Target, a DUF2750 domain-containing protein: MDFTSVTHLHPLPKEFLLKISILKFLMYTGSLWGLYYNGWAMTSDHQDHIFPFWLTSFQAKKYAKKYWPNYTPRRITHENFQLALLPTLSRLNVLPTLYHTTQKFKLSCHQMTYLFFNQPKMV

Starting antibody Fv, with heavy (HC) and light (LC) chains each numbered sequentially: VH: QVQLVQSGAEVKKPGASVKVSCKAFGYNFPIFLIHWVRQAPGQGLEWVGWISPPDGDTRYAQKFQGRVTMTRDTSISTAYMELSRLRSDDTAVYYCARLTGNGPFALASWGQGTMVTVSS VL: DIQMTQSPSSVSASVGDRVTIACQASQYINYALNWYQQRPGKAPQLLIYAADNLQSGVPSRFSGSGSGTDFTLTINSLQPEDFATYYCQQFKKLLYTFGGGTKLEIK

Here is the predicted structure of the unmutated complex.
Amino acid sequence: MDFTSVTHLHPLPKEFLLKISILKFLMYTGSLWGLYYNGWAMTSDHQDHIFPFWLTSFQAKKYAKKYWPNYTPRRITHENFQLALLPTLSRLNVLPTLYHTTQKFKLSCHQMTYLFFNQPKMV
Amino acid sequence: QVQLVQSGAEVKKPGASVKVSCKAFGYNFPIFLIHWVRQAPGQGLEWVGWISPPDGDTRYAQKFQGRVTMTRDTSISTAYMELSRLRSDDTAVYYCARLTGNGPFALASWGQGTMVTVSS
Amino acid sequence: DIQMTQSPSSVSASVGDRVTIACQASQYINYALNWYQQRPGKAPQLLIYAADNLQSGVPSRFSGSGSGTDFTLTINSLQPEDFATYYCQQFKKLLYTFGGGTKLEIK
Repeated sequence: MDFTSVTHLHPLPKEFLLKISILKFLMYTGSLWGLYYNGWAMTSDHQDHIFPFWLTSFQAKKYAKKYWPNYTPRRITHENFQLALLPTLSRLNVLPTLYHTTQKFKLSCHQMTYLFFNQPKMV
Repeated sequence: QVQLVQSGAEVKKPGASVKVSCKAFGYNFPIFLIHWVRQAPGQGLEWVGWISPPDGDTRYAQKFQGRVTMTRDTSISTAYMELSRLRSDDTAVYYCARLTGNGPFALASWGQGTMVTVSS
Repeated sequence: DIQMTQSPSSVSASVGDRVTIACQASQYINYALNWYQQRPGKAPQLLIYAADNLQSGVPSRFSGSGSGTDFTLTINSLQPEDFATYYCQQFKKLLYTFGGGTKLEIK
């Protein structure tokens, strides 16, 4: 399965599609960050339940200072994400959502799984 | 700590409107939906709807469509629920509630409730 | 909308008893179900979130189980403070719905 077939399950903006290879590279390096305070930060918008995550701890910290007092950035390892977090989000019908500057990109748990399963093999 | 403080009890006649307020303390008001739930005397909990404080977006249960309006004033961290064309079966305690901010999508913080009595 | 059906509507039990309360969803909700306790004259309090997770501060005699459409709240070794009304509530969709409630009364 290529990423194109996955993206048809949940439409993505053209800007995000252009960033797919960058996103795969950043996820390959294990640079995913959530906000944590006695549990992971989760919220809702008008359509969906949301698990926000960031590509850098700086972006996560900046967001937390403004919107989530007491929360601190916590790194999400590939292993923790695949084995614990994604199954939990899928159980709860929660969309992992990439927060980047002022934009938010919702991904299905299937799309997130595709991104991890198709990462380059490490040598 | 999170606290939701609601306006006082109201007595209204059929056909009137009521507006209940819910002032939030102890968290950043715009981040979390505010839900409204009512409970008629001796009856179960009934979800009325929610409001999203930053953009004012709302969702209402079907039975309240056309009669309920939820608003907010983010400058004073306050949500409002207005119910119009009141009927005697709208007599209930009206609660505001917030989702927990650290995990489950559960209503962990509740206001004290506002009794609205509609007497014919 | 997703309808939530609780059973029984009431139950009488003694201190020390084990009680189970059932909740059924009209469509698949995976694990997106919460349980609340409400004592007379008080606002509801969260007991169990996401089907089987105990809320902080809730005694271990409470437990939740189930997934999909069928869910159970279990109270082991009832205490006097457990006599209250219990509600399930789905959160799979943002149009939340509650079950009709189960009143637990002292025998």

Nothing here is measured: all structures and effects on binding come from a structure prediction model.

## Mutant 1: HC 28 and LC 96

The form carrying HC N28D and LC Y96L is predicted to bind worse than the starting design, which remains the current lead. HC N28 hydrogen-bonds to the backbone of target K66 and Y67, while LC Y96 rests against target H49. The mutant cannot be placed reliably on the target, and neither edit can be singled out.

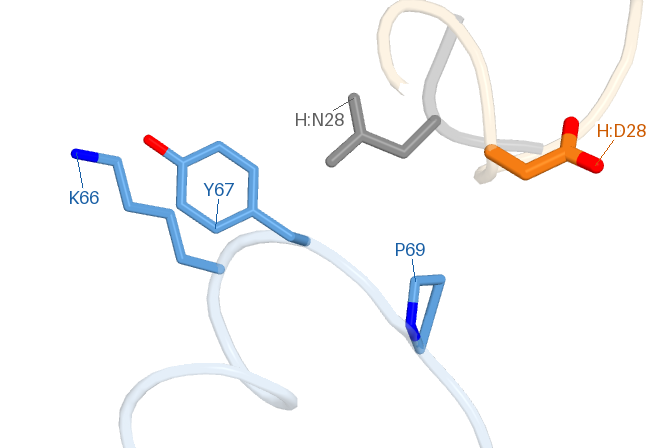
HC N28D, overlaid on the earlier pose near target K66, Y67 and P69, with the old side chain gray, the new one orange and target residues blue. These views use one predicted model apiece and draw its polar contacts as dashes; some don't hold up in repeat predictions, and the text doesn't count them.

## Mutant 2: LC 91

The computed outcome of LC F91T is a loss of binding. LC F91 lies against target L92, and its backbone hydrogen-bonds to target H49. No dependable pose emerges for the mutant, but threonine may be too small and polar to cover the leucine.

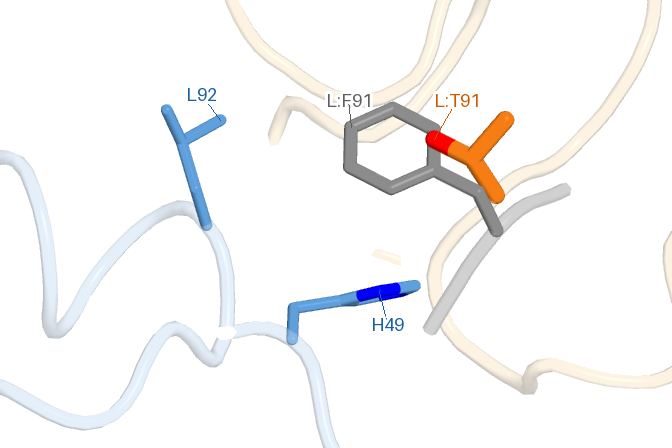
LC F91T beside target H49 and L92.

## Mutant 3: LC 30 and 94

With LC N30W and LC L94H, predicted affinity is lower than the current lead's. LC N30 hydrogen-bonds to the backbone of target R91, and LC L94 contacts target Q47, D48 and H49. Either interaction could suffer, though the mutant's placement is too uncertain to tell.

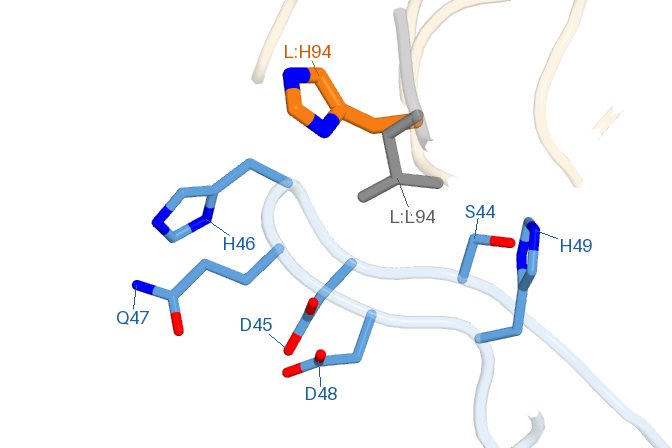
LC L94H beside the target stretch from S44 to H49.

## Mutant 4: HC 105

HC F105Y is expected to lower affinity. This CDR-H3 phenylalanine sits among target M42, T43, H49 and V94. An added hydroxyl may be hard to accommodate in that partly hydrophobic patch, although there is no reliable mutant pose to confirm this.

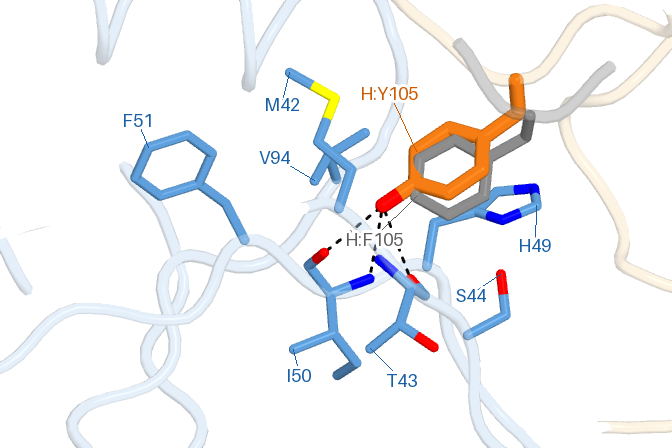
HC F105Y among target residues including M42, T43, H49 and V94.

## Mutant 5: HC 57

In the model, the HC D57S form performs on a par with the current lead and is not kept. The CDR-H2 aspartate touches target H46, whereas serine finds no lasting partner, so that contact seems to contribute little here.

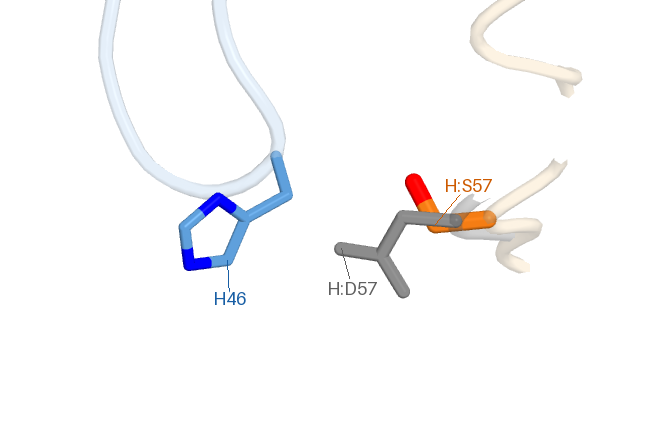
HC D57S near target H46.

## Mutant 6: HC 31 and 33

The predicted outcome of HC I31T with HC L33E is a gain in binding, making this the current lead. In CDR-H1, HC L33 simply leans on target S44, whereas glutamate hydrogen-bonds to target T43 and to both the side chain and backbone of S44. HC T31 retains isoleucine's contact with target W68 but gives up those with Y67 and T43.

Elsewhere, HC D57 and T58 gain hydrogen bonds to target H46, while CDR-L3 loses some contacts. A carboxylate plausibly suits the target's hydroxyl-bearing loop better than leucine does, but the credit belongs to the pair.

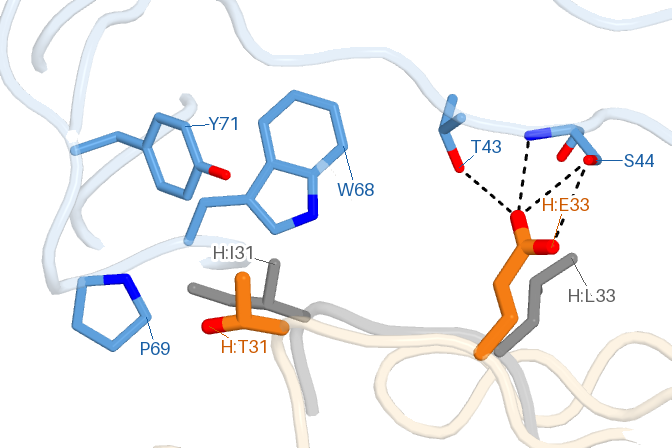
HC I31T and L33E near target T43, S44 and W68, with the old binder overlaid on the new pose.

## Mutant 7: HC 33

The HC E33H variant's modelled affinity is about the same as the current lead's, so glutamate stays. Histidine preserves the hydrogen bond to the backbone of target S44 but loses those to the T43 and S44 side chains. A negative charge therefore seems unnecessary here.

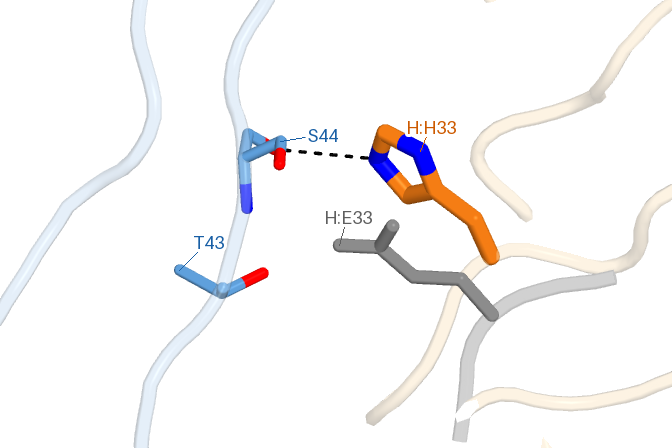
HC E33H beside target T43 and S44.

## Mutant 8: HC 28 and LC 53

HC N28L with LC N53V is expected to leave affinity intact, and neither is adopted. HC N28 now touches target P69, and leucine reaches both P69 and N70. LC N53 only grazes target R91, so little is apparently lost when valine makes no persistent contact.

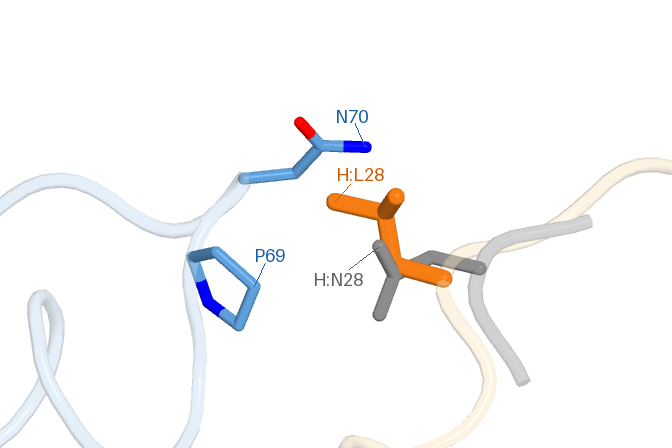
HC N28L beside target P69 and N70.

## Mutant 9: HC 52

The HC S52K form is predicted to outperform the current lead and replaces it. Serine has no stable contact with the target, while lysine extends from CDR-H2 to hydrogen-bond with the backbone of target S44. Its reach probably helps, even though HC E33 loses its own bonds to that residue. HC F32 also gains contact with target Y71, and LC L94 with target H46 and Q47.

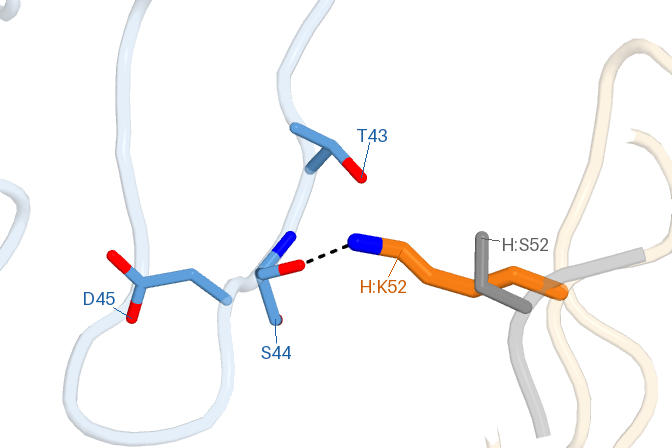
HC S52K near target T43, S44 and D45.

## Mutant 10: LC 30

The computed outcome of LC N30D is a large loss of binding. The CDR-L1 asparagine hydrogen-bonds to the backbone of target S90 and R91. Aspartate still touches R91 but loses those bonds, and the LC I29 backbone bond to target N93 also disappears. The likely reason is that backbone carbonyls need a donor, which an amide supplies and a carboxylate cannot, however attractive the nearby arginine looks.

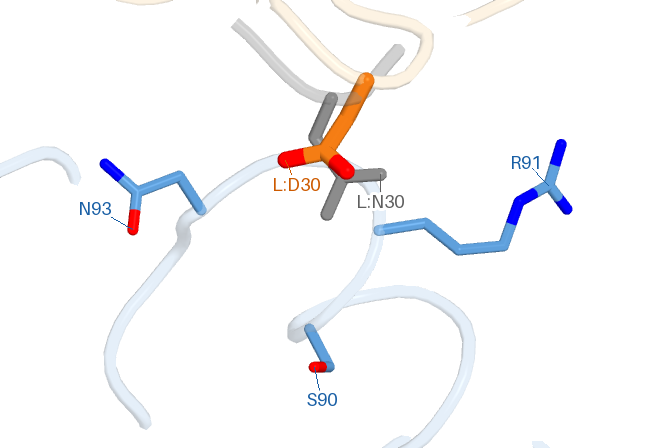
LC N30D beside target S90, R91 and N93.

## Mutant 11: HC 30

The HC P30L variant's predicted affinity is higher, and it becomes the current lead. Proline only brushes target Y67, whereas leucine settles against target P69. This nonpolar contact may outweigh the loss of a backbone hydrogen bond from HC T31 to target W68.

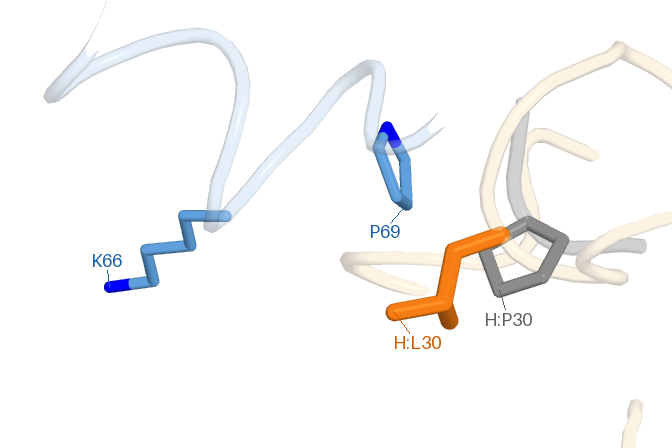
HC P30L near target K66 and P69.

## Mutant 12: HC 104 and 105

HC P104I with HC F105L is expected to leave affinity much as it is, so the current lead stands. Isoleucine loses proline's faint contacts with target M42 and L92. Leucine keeps target M42 and H49 but no longer reaches T43 or V94. Restored hydrogen bonds between HC E33 and target S44 may compensate.

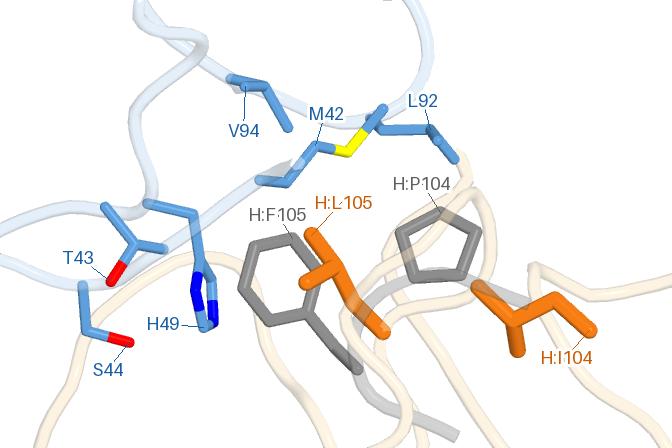
HC P104I and F105L near target M42, H49, L92 and V94.

## Mutant 13: LC 92 and 93

The form with LC K92Y and LC K93S performs better in the model and becomes the current lead. Tyrosine keeps lysine's contact with target N93 and adds a hydrogen bond to it. Serine bonds to target H49, which the old lysine scarcely reaches.

Both bonds use the binder's backbone, suggesting that CDR-L3 sits more favorably, although neither edit is tested alone. Elsewhere, HC N28 gains a backbone bond to target N70, while LC I29 and N30 lose their bonds to target N93 and R91, respectively.

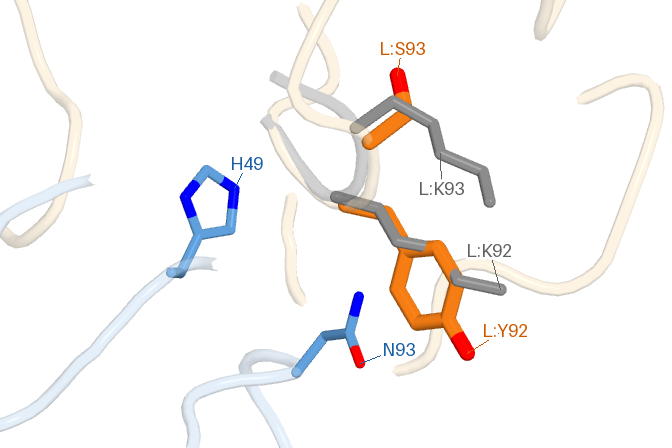
LC K92Y and K93S beside target H49 and N93.

## Mutant 14: HC 105 and LC 92

The predicted outcome of HC F105M with LC Y92W is no real change in binding, and the pair is set aside. Methionine fails to hold phenylalanine's contacts with target M42, T43, H49 and V94. Tryptophan preserves the backbone bond to target N93 and also reaches target L92, so a gain may be masking a loss.

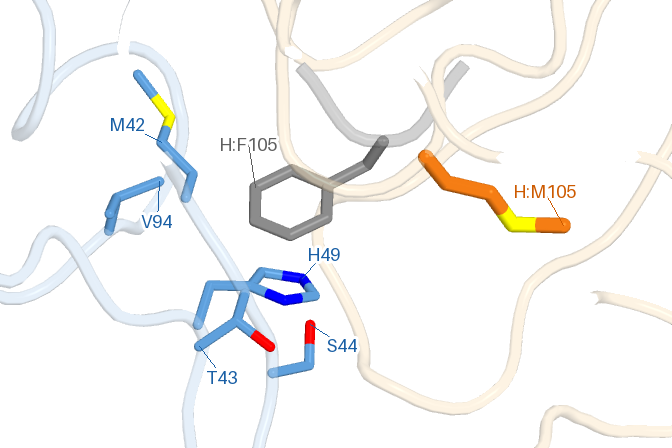
HC F105M near target M42, T43, H49 and V94.

## Mutant 15: HC 31

The HC T31V variant's computed affinity is lower than the current lead's. Threonine now hydrogen-bonds to the side chain and backbone of target N70. Valine still touches target W68 and Y71 but loses those bonds, and HC N28 loses its bond to target N70 too. Since threonine and valine are similar in shape, the hydroxyl probably makes the difference.

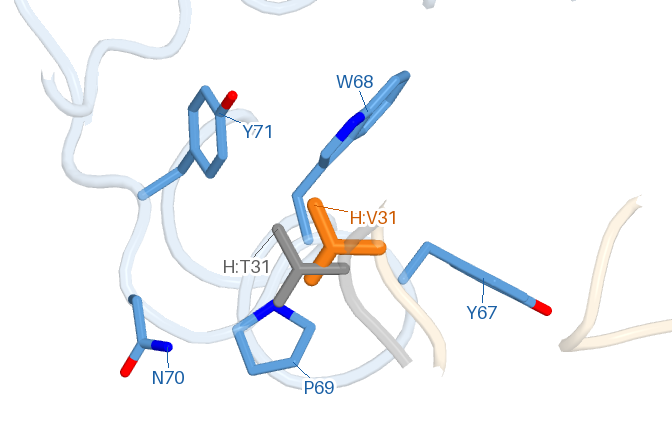
HC T31V beside the target stretch from Y67 to Y71.

## Mutant 16: HC 30 and LC 92

HC L30I with LC Y92L is expected to lower affinity. Isoleucine keeps the contact with target P69 and adds Y67. The new LC leucine still touches target N93 but lacks the backbone hydrogen bond. That loss may matter, but other contacts are gained, and the cause remains unresolved.

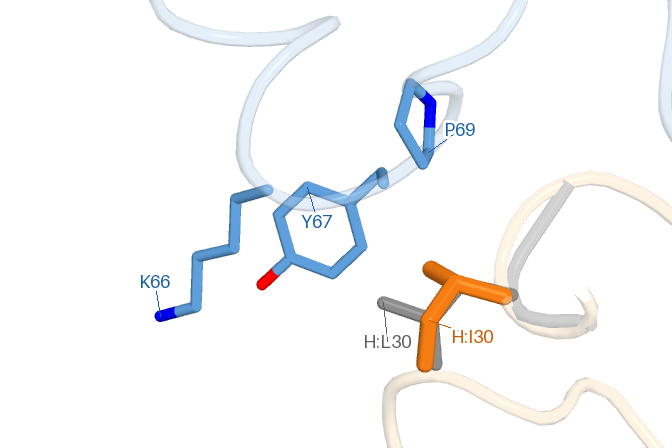
HC L30I near target K66, Y67 and P69.

## Mutant 17: HC 103 and 104

The form with HC G103Q and HC P104I is predicted to match the current lead and is not kept. Where glycine has no regular partner, glutamine touches target M42 and forms a backbone-to-backbone hydrogen bond with target W40. Isoleucine gives up proline's contact with target L92, possibly cancelling any benefit.

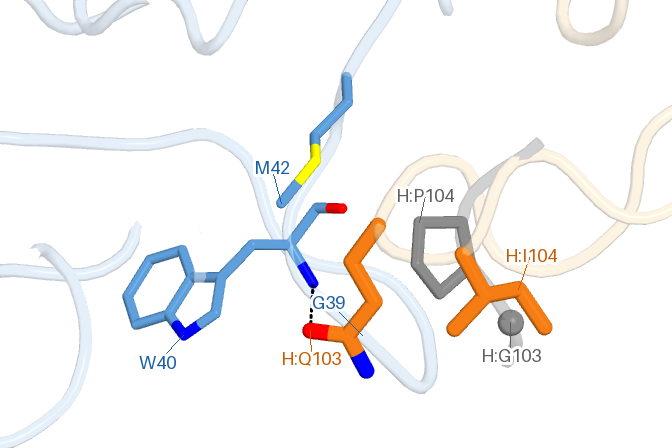
HC G103Q and P104I near target G39, W40 and M42, with the old binder overlaid on the new pose.

## What the predictions favor

The best design overall is mutant 13, which carries HC P30L, I31T, L33E and S52K with LC K92Y and K93S. It is predicted to bind far better than the start, and its interface is modelled with confidence.

Final sequence: VH: QVQLVQSGAEVKKPGASVKVSCKAFGYNFLTFEIHWVRQAPGQGLEWVGWIKPPDGDTRYAQKFQGRVTMTRDTSISTAYMELSRLRSDDTAVYYCARLTGNGPFALASWGQGTMVTVSS VL: DIQMTQSPSSVSASVGDRVTIACQASQYINYALNWYQQRPGKAPQLLIYAADNLQSGVPSRFSGSGSGTDFTLTINSLQPEDFATYYCQQFYSLLYTFGGGTKLEIK

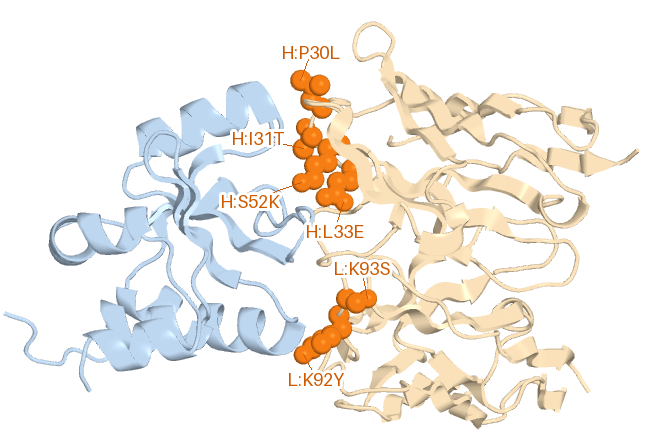
The whole final complex, with the target pale blue, the binder pale orange and side chains that differ from the start as orange spheres.

The predictions favor well-placed hydrogen-bonding groups, many of them facing the target's backbone. These include threonine at HC 31 for target N70, lysine at HC 52 and glutamate or histidine at HC 33 for target T43 and S44, and asparagine at LC 30 beside target R91.

They also favor nonpolar contact from leucine at HC 30 on target P69 and phenylalanine at LC 91 on target L92. Tyrosine or tryptophan at LC 92, together with serine at LC 93, accompanies backbone bonds to target N93 and H49. Phenylalanine at HC 105 covers the patch around target M42, although leucine and methionine are tolerated in paired edits.

The edits to avoid, by these predictions, are tyrosine at HC 105, threonine at LC 91 and look-alike replacements that remove a hydrogen-bond donor: valine at HC 31 and, above all, aspartate at LC 30.